# Side-chain changes in a minibinder against bile-acid 7-alpha-dehydratase

The target is bile-acid 7-alpha-dehydratase from Streptosporangiaceae.

Target sequence: MTDDRLQRLWDVEEIKRLKARYFRHLDAKEWDDFREVFAADARIDIGGVVRTLDEFISLTRAWLGDAVTVHSGSMPEIAVTGPGEAVGIWSMHDYIAFPDDGGPPRGMHGYGHYHETYRQVDGRWRIHTIRLTRLRIDPFEGGIPDV

Starting minibinder: DIYREAYEEMREFFIELAEFILESDDEDNREEIRKEMREFFREEVEKFSDKGLIPKEELYNLFPYVFYEFFP

A model of the two together, with the target as the first chain:
């Protein structure tokens, strides 16, 4: 295996660790650490509207509130596409449970794919773009919190 | 397709709500956001129900699918 191929394997492993931090900080609502997962000029396309990083974090906090979340990605197809540049596709699953209000459980499971690009910034990988495509949404019996 | 029209109108509702949230200086005011969401949602349901196109119950069933599209 050439040194170039070994470096690509190492980069893929580091990108897997990066995405793991995305999920952990999001679910723990560690917003300062969550921000550090991204390139400063990140663009996030969730729901068909492209947001800046600041907009994305602000809306995520507003939408999730005190919900308990479990986000996961699996079976990544990651390719290093050039110096400090990579792309990835992840199978996506999430679980979002809103605080109990005395009625049926409120929340949902979601399934789909993350379509991402990554960029090295000062020698560290960061998420540059995310596009989330949906395959299935299974709301709990109680649906979304009372609106 | 009437269901597609309802879906797109609900999408526009959440996009507008997002812009309101981003324009406010109080990003963590959950109770105000919830009250506004309830009012806007109620108004959108009445708008479609008044058209006689989709029963209110079906609109409430559709709502979580649309909202969830904007979750990370």
């Amino acid at each position: 295996m050439t040194d170039d191929r070994l470096q690509r394997l190492w980069d893929v492993e580091e990108i897997k660790r990066l995405k793991a931090r995305y999920f952990r900080h999001l679910d723990a609502k560690e917003w300062d650490d969550f921000r550090e997962v991204f390139a400063a000029d990140a663009r996030i396309d969730i729901g068909g509207v492209v947001r800046t990083l600041d907009e994305f974090i602000s809306l995520t906090r507003a939408w999730l509130g005190d919900a308990v979340t479990v986000h996961s990605g699996s079976m990544p197809e990651i390719a290093v596409t050039g110096p400090g540049e990579a792309v990835g596709i992840w199978s996506m699953h999430d679980y979002i449970a809103f605080p109990d209000d005395g009625g049926p459980p409120r929340g949902m499971h979601g399934y789909g794919h993350y379509h991402e690009t990554y960029r090295q910034v000062d020698g560290r990988w960061r998420i540059h773009t995310i596009r989330l495509t949906r395959l299935r949404i299974d709301p709990f019996e109680g649906g979304i919190p009372d609106v | 397709d009437i269901y597609r029209e309802a879906y797109e109108e609900m999408r526009e509702f959440f996009i507008e709500l997002a812009e309101f949230i981003l324009e406010s200086d109080d990003e963590d005011n959950r109770e105000e956001i919830r009250k506004e969401m309830r009012e806007f949602f109620r108004e959108e349901v009445e708008k479609f129900s008044d058209k006689g196109l989709i029963p209110k119950e079906e609109l409430y069933n559709l709502f979580p699918y649309v909202f969830y599209e904007f979750f990370p």

Nothing here rests on measurement: structures and outcomes alike are computed.

## p.Ala18Ser, p.Tyr60Phe, p.Phe63Met and p.Phe71Leu

These substitutions together enhance predicted affinity, and the variant becomes the template, the best design so far, on which subsequent changes are made. In the binder's tail, the smaller Leu71 keeps target Trp63 and Ile96 but releases Leu64 and Phe98. Binder residue 18 loses target Trp63, residue 63 shifts from target Val147 to Ile144, and residue 60 still lacks a lasting partner. This comparison credits no single change.

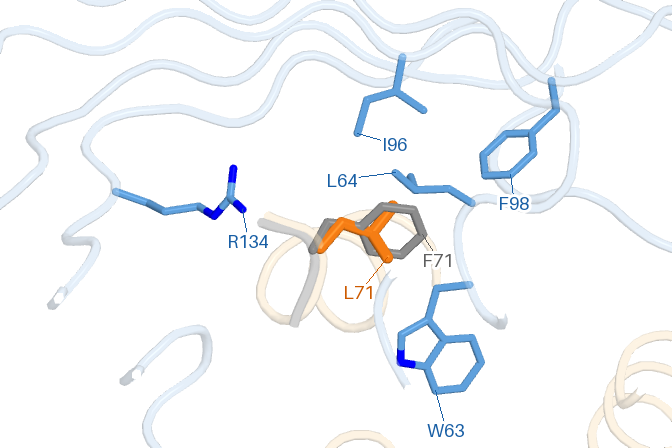
The p.Phe71Leu change (old side chain gray, new orange) beside target Trp63, Leu64, Ile96 and Phe98 (blue). Only one of the repeated predictions is pictured each time, with dashes for its possible hydrogen bonds; a bond that most other predictions lack is treated as absent in the text.

## p.Tyr68Leu

Relative to the template, p.Tyr68Leu weakens the modelled association and is dropped. Tyr68, in binder helix 3, lies against target Phe98 and hydrogen-bonds to the backbone of Gly107 and Gly143. Leucine retains target Met108 and Ile137 but loses those interactions, suggesting that hydrophobicity cannot replace the ring and hydroxyl.

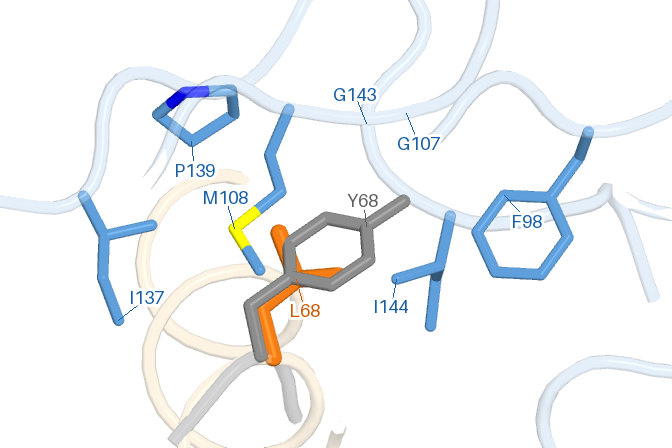
The p.Tyr68Leu change among target Phe98, Gly107, Met108 and Gly143.

## p.Ile21Tyr, p.Arg34Phe and p.Phe67Ile

The prediction for this trio is reduced binding, so the template stands. Binder residue 21 loses target Leu59 and Trp63, while residue 67 gives up target Trp63, Phe98 and Ile144. Binder Phe34 reaches target Trp63, apparently without making up for the lost nonpolar packing.

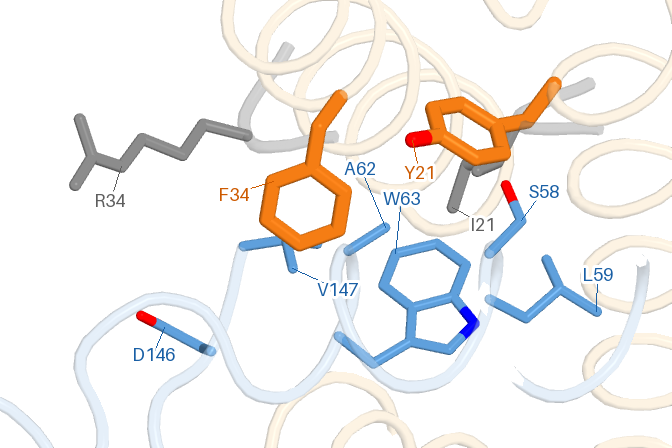
The p.Ile21Tyr and p.Arg34Phe changes near target Leu59, Ala62, Trp63 and Val147.

## p.Tyr65Lys

The p.Tyr65Lys substitution enhances predicted affinity and enters the template. In binder helix 3, lysine keeps target Pro139 but loses Ile137. Meanwhile, binder Arg34 and Arg38 move from target Val147 to Asp146, with Arg34 forming a salt bridge, so the benefit may be indirect.

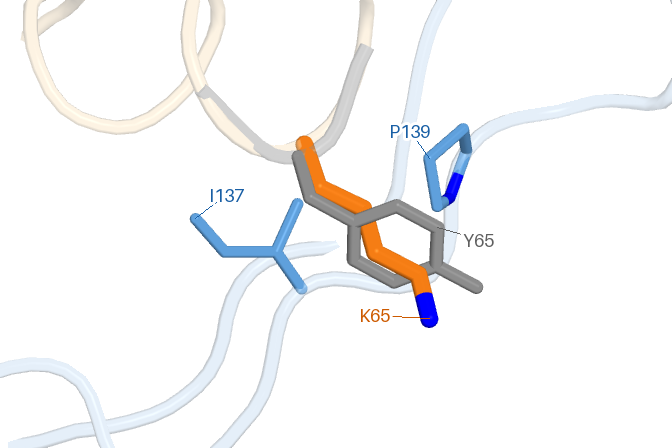
The p.Tyr65Lys change beside target Ile137 and Pro139.

## p.Ile21Tyr

Compared with the template, p.Ile21Tyr alone greatly weakens the computed association and is discarded. Isoleucine in binder helix 1 rests on target Leu59, Ala62 and Trp63; tyrosine keeps only Ala62. Binder Leu17 again loses target Trp63, suggesting that the bulky ring disturbs the seating of the helix.

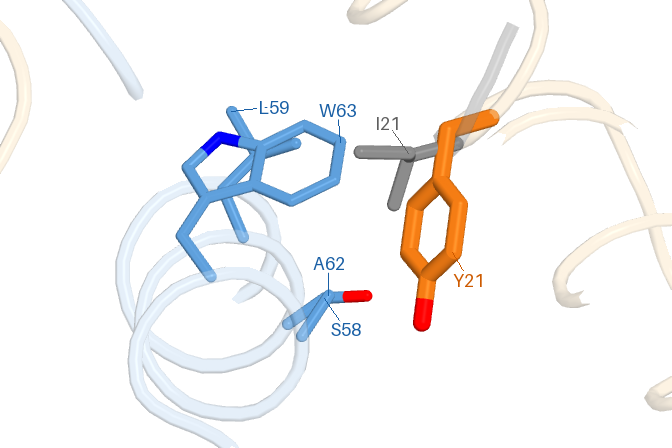
The p.Ile21Tyr change facing target Leu59, Ala62 and Trp63.

## p.Asp26Tyr, p.Met37Lys and p.Met63Phe

Here the prediction is essentially unchanged binding, and the template is retained. In binder helix 2, Tyr26 gains a hydrogen bond to the backbone of target Ala62, and Lys37 trades nonpolar contacts for a salt bridge to target Asp146. Binder Phe63 adds target Val147. These gains may be offset by losses, including the salt bridge from binder Arg30 to target Asp66.

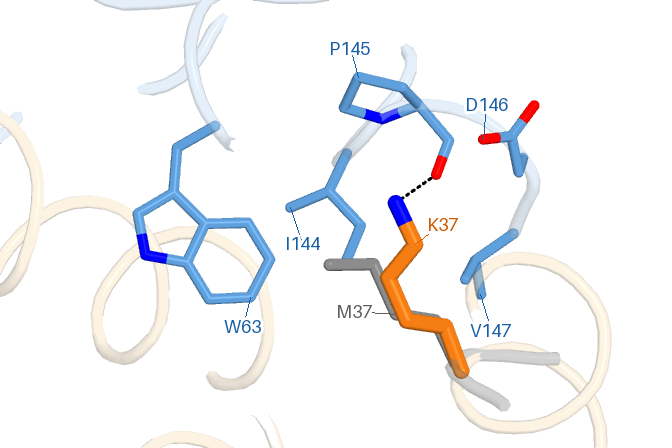
The p.Met37Lys change near target Trp63, Pro145, Asp146 and Val147.

## p.Arg30Asn, p.Met37Lys, p.Glu69Arg and p.Leu71Trp

These substitutions sharply reduce predicted affinity and are not kept. The binder cannot be placed reliably, so its new contacts are unknown. Removing the charge paired with target Asp66, reversing a charge beside target Gly47, or crowding target Trp63 with tryptophan could each contribute.

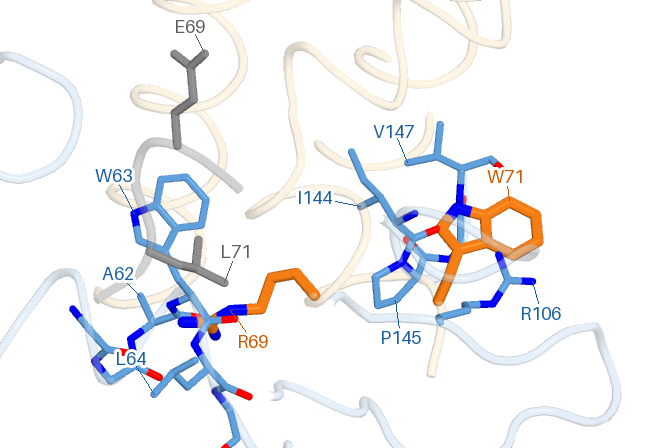
The p.Leu71Trp and p.Glu69Arg changes, laid onto the template's pose, with target Trp63, Leu64 and Ile144.

## p.Arg34Lys

Against the template, p.Arg34Lys weakens the modelled association, and arginine stays. Binder Arg34 forms a salt bridge with target Asp146, whereas lysine finds no persistent partner. Positive charge alone seems insufficient here; arginine's longer reach and broad guanidinium group may matter.

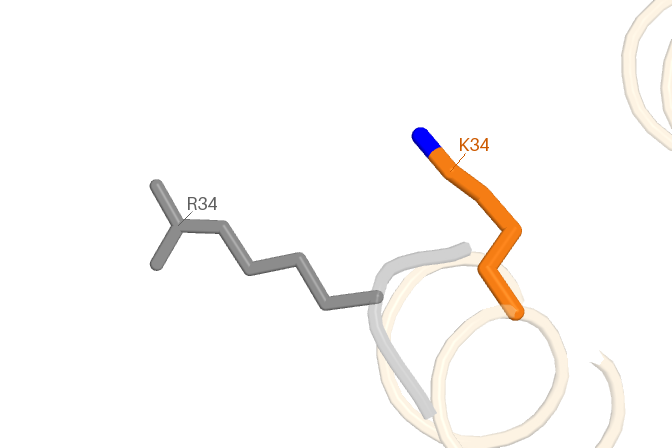
The p.Arg34Lys change, with the old binder laid onto the new pose.

## p.Ser18Arg, p.Arg38Asn, p.Pro64Leu and p.Pro72Tyr

The prediction for this set is much poorer binding, and it is set aside. Binder Arg18 brings a like charge near target Arg51, and Asn38 loses target Asp146. Binder Tyr72 reaches target Ile46 and Leu132 but forfeits the backbone hydrogen bond to His71. Repulsion and lost contacts are both plausible causes.

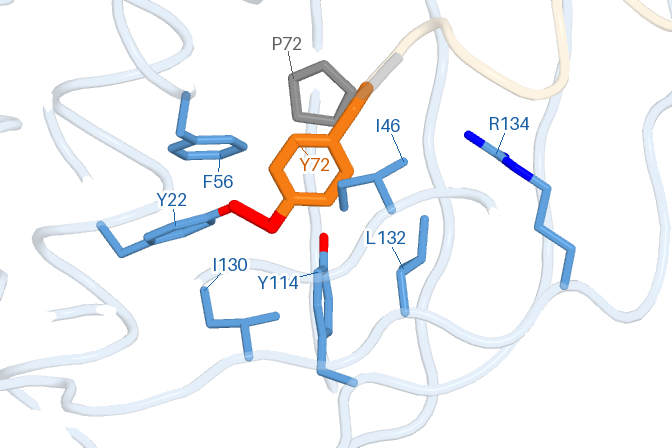
The p.Pro72Tyr change among target Ile46, Phe56 and Leu132.

## p.Phe14Asp, p.Glu69Leu, p.Phe70Asn and p.Pro72Gln

These substitutions greatly lower expected affinity, leaving the template in place. No dependable bound arrangement emerges. Three nonpolar binder residues become polar or charged, including Pro72, which had rested against target Phe56 and Thr60, so lost hydrophobic packing is a possible explanation.

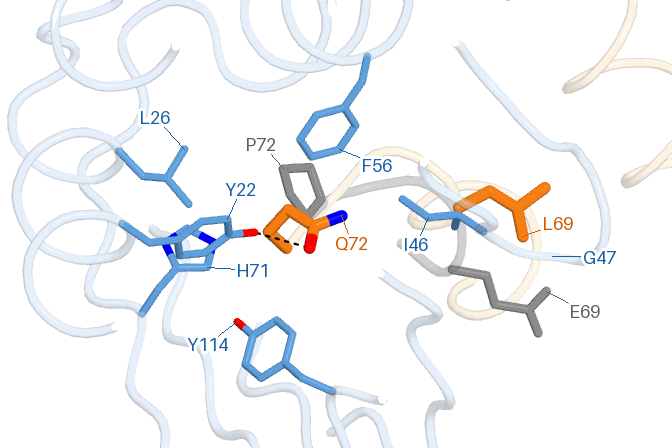
The p.Pro72Gln and p.Glu69Leu changes with target Gly47, Phe56 and His71.

## p.Asp26Tyr

Relative to the template, p.Asp26Tyr leaves the computed association about the same and is not adopted. The binder's aspartate has no steady partner, while tyrosine touches target Ala62. Covering so small a side chain apparently adds little by itself.

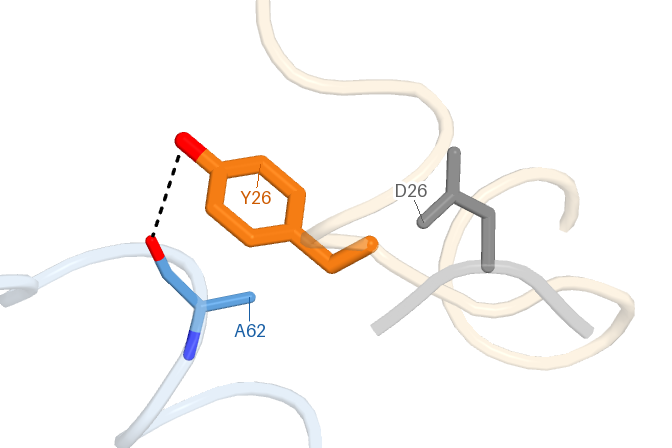
The p.Asp26Tyr change beside target Ala62, with the old binder laid onto the new pose.

## p.Ser18Ala

For the reversion p.Ser18Ala, the prediction is no appreciable effect on binding, and serine remains. Both small residues in binder helix 1 sit against target Leu59, which suggests that the hydroxyl is dispensable.

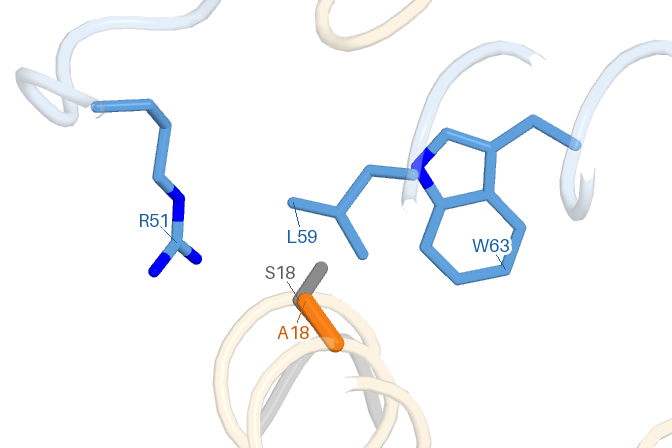
The p.Ser18Ala change near target Arg51, Leu59 and Trp63.

## p.Glu19Ala, p.Leu22Glu and p.Phe41Leu

These substitutions severely reduce predicted affinity and are rejected. The variant's placement is uncertain. In the template, binder Glu19 pairs with target Arg51, Leu22 lies on target Glu55 and Leu59, and Phe41 meets target Val147. Deleting a salt bridge while putting a carboxylate beside an acidic residue may account for the decline.

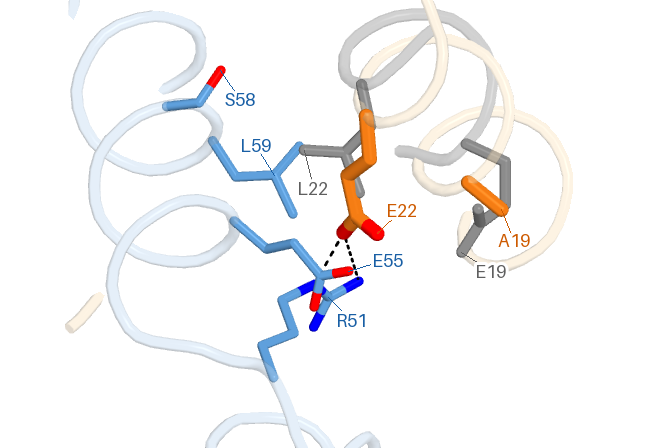
The p.Leu22Glu and p.Glu19Ala changes with target Arg51, Glu55 and Leu59.

## p.Leu71Phe

Compared with the template, the reversion p.Leu71Phe greatly weakens the modelled association, so leucine stays. Local contacts do not explain this: phenylalanine keeps target Trp63, Leu64 and Ile96 and adds Phe98. The salt bridges from binder Arg30 and Arg34 to target Asp66 and Asp146 disappear, however, hinting that the larger ring shifts the binder.

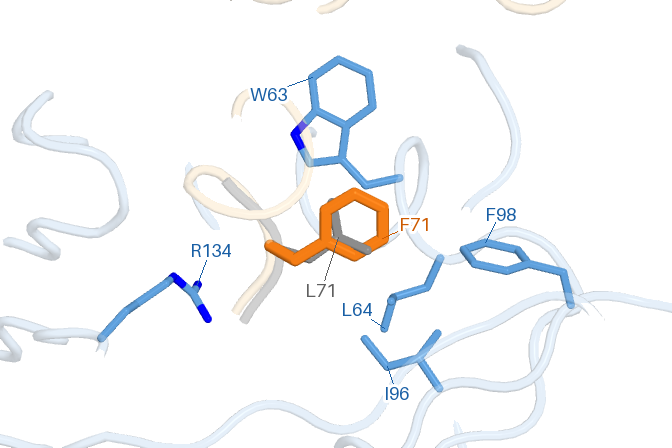
The p.Leu71Phe change among target Trp63, Leu64, Ile96 and Phe98.

## p.Leu17Gln, p.Phe60Asp, p.Tyr68Arg and p.Pro72Tyr

The prediction here is far weaker binding, and none of these changes is kept. Binder Gln17 and Asp60 lose target Trp63 and Gly142 respectively, and Arg68 lacks tyrosine's hydrogen bonds. Binder Tyr72 this time preserves the backbone bond to target His71. Polar replacements probably suit these largely nonpolar surfaces poorly, though no change is isolated.

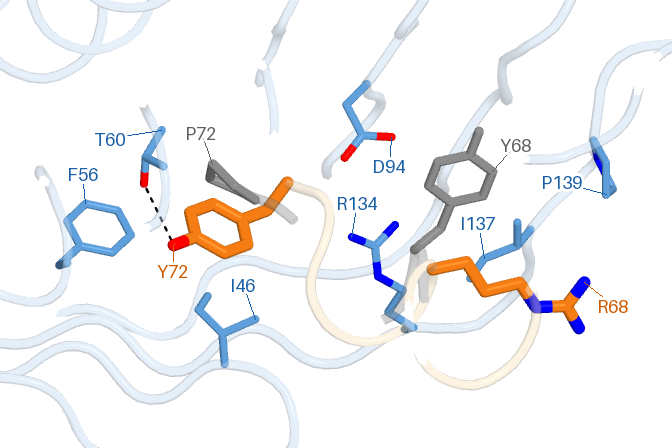
The p.Pro72Tyr and p.Tyr68Arg changes near target Ile46, Phe56, Arg134 and Ile137.

## p.Phe70Lys

The p.Phe70Lys substitution sharply lowers computed affinity and is discarded. Phe70, at the end of binder helix 3, covers target Gly47, whereas the lysine variant yields no trustworthy complex. Glycine leaves the backbone exposed, which may suit a flat ring better than a flexible, charged chain.

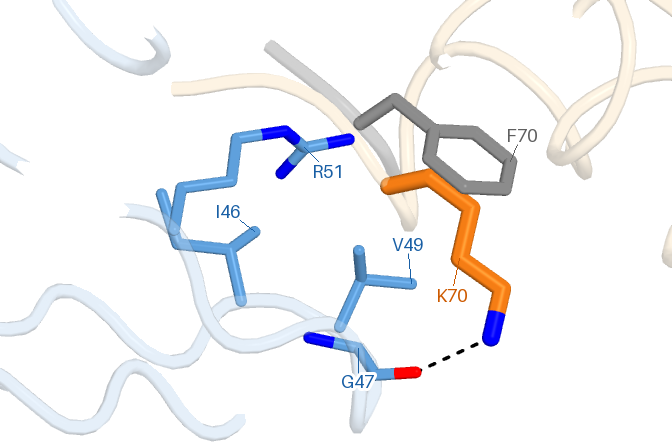
The p.Phe70Lys change with target Ile46, Gly47, Val49 and Arg51.

## p.Asp26Tyr, p.Met37Lys and p.Pro64Ala

Relative to the template, these changes strengthen the predicted association, and all are carried forward. Binder Tyr26 hydrogen-bonds to the backbone of target Ala62. Binder Lys37 leaves target Trp63 and Val147 to bond with the Pro145 backbone and pair with Asp146. Binder Ala64 keeps target Pro139 and Gly143 but releases Ile144. The first two changes are neutral alongside p.Met63Phe, so alanine may help by suiting helix 3 better than proline, but it is never tested alone.

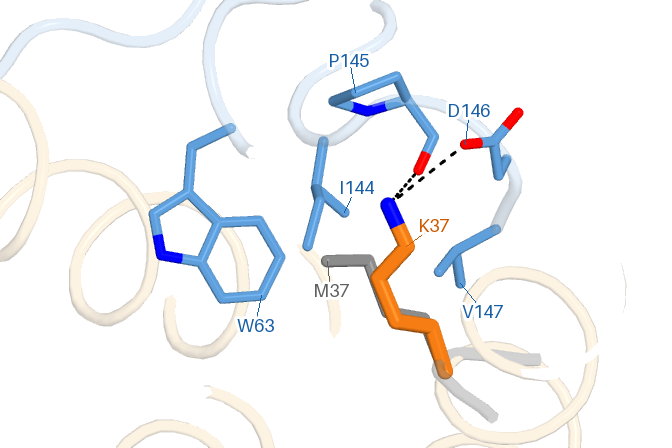
The p.Met37Lys change beside target Trp63, Pro145, Asp146 and Val147.

## What the target wants from a binder

This last variant is the best overall, with a confidently modelled interface and far better predicted binding than the starting design.

Final sequence: DIYREAYEEMREFFIELSEFILESDYEDNREEIRKEKREFFREEVEKFSDKGLIPKEELFNLMAKVFYEFLP

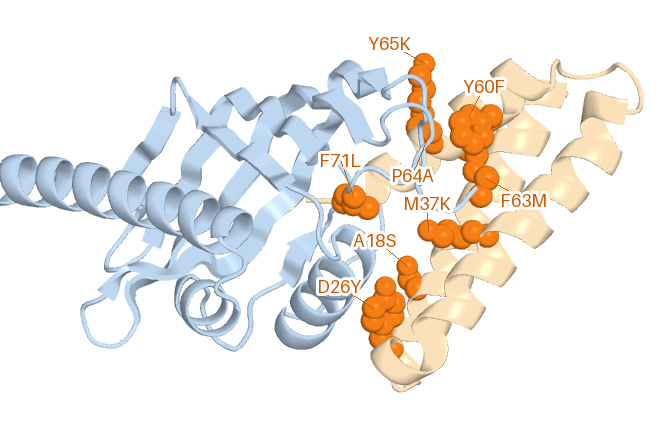
The final complex, with the target pale blue, the binder pale orange and side chains that differ from the start as orange spheres.

The predictions favor a closely fitted binder C-terminus: tyrosine at 68 for packing and hydrogen bonds, phenylalanine at 70 over target Gly47, and leucine rather than phenylalanine at 71 against target Trp63, Leu64 and Ile96. They also favor compact, nonpolar isoleucine at binder position 21 on target Leu59 and Trp63, and arginine at 34 opposite target Asp146. Single changes support each preference, as well as lysine over tyrosine at binder position 65 and either serine or alanine at 18.

Support for binder Leu17, Glu19, Leu22, Phe67 and Pro72, and for the benefit of Tyr26, Lys37 and Ala64 together, comes only from combined changes and is less certain. The models disfavor bulky rings at binder positions 21 and 71, the nonaromatic replacements tried at 68 and 70, and probably like charges beside target Arg51 or Glu55. An added contact does not by itself promise better predicted binding, particularly when existing packing or salt bridges are lost.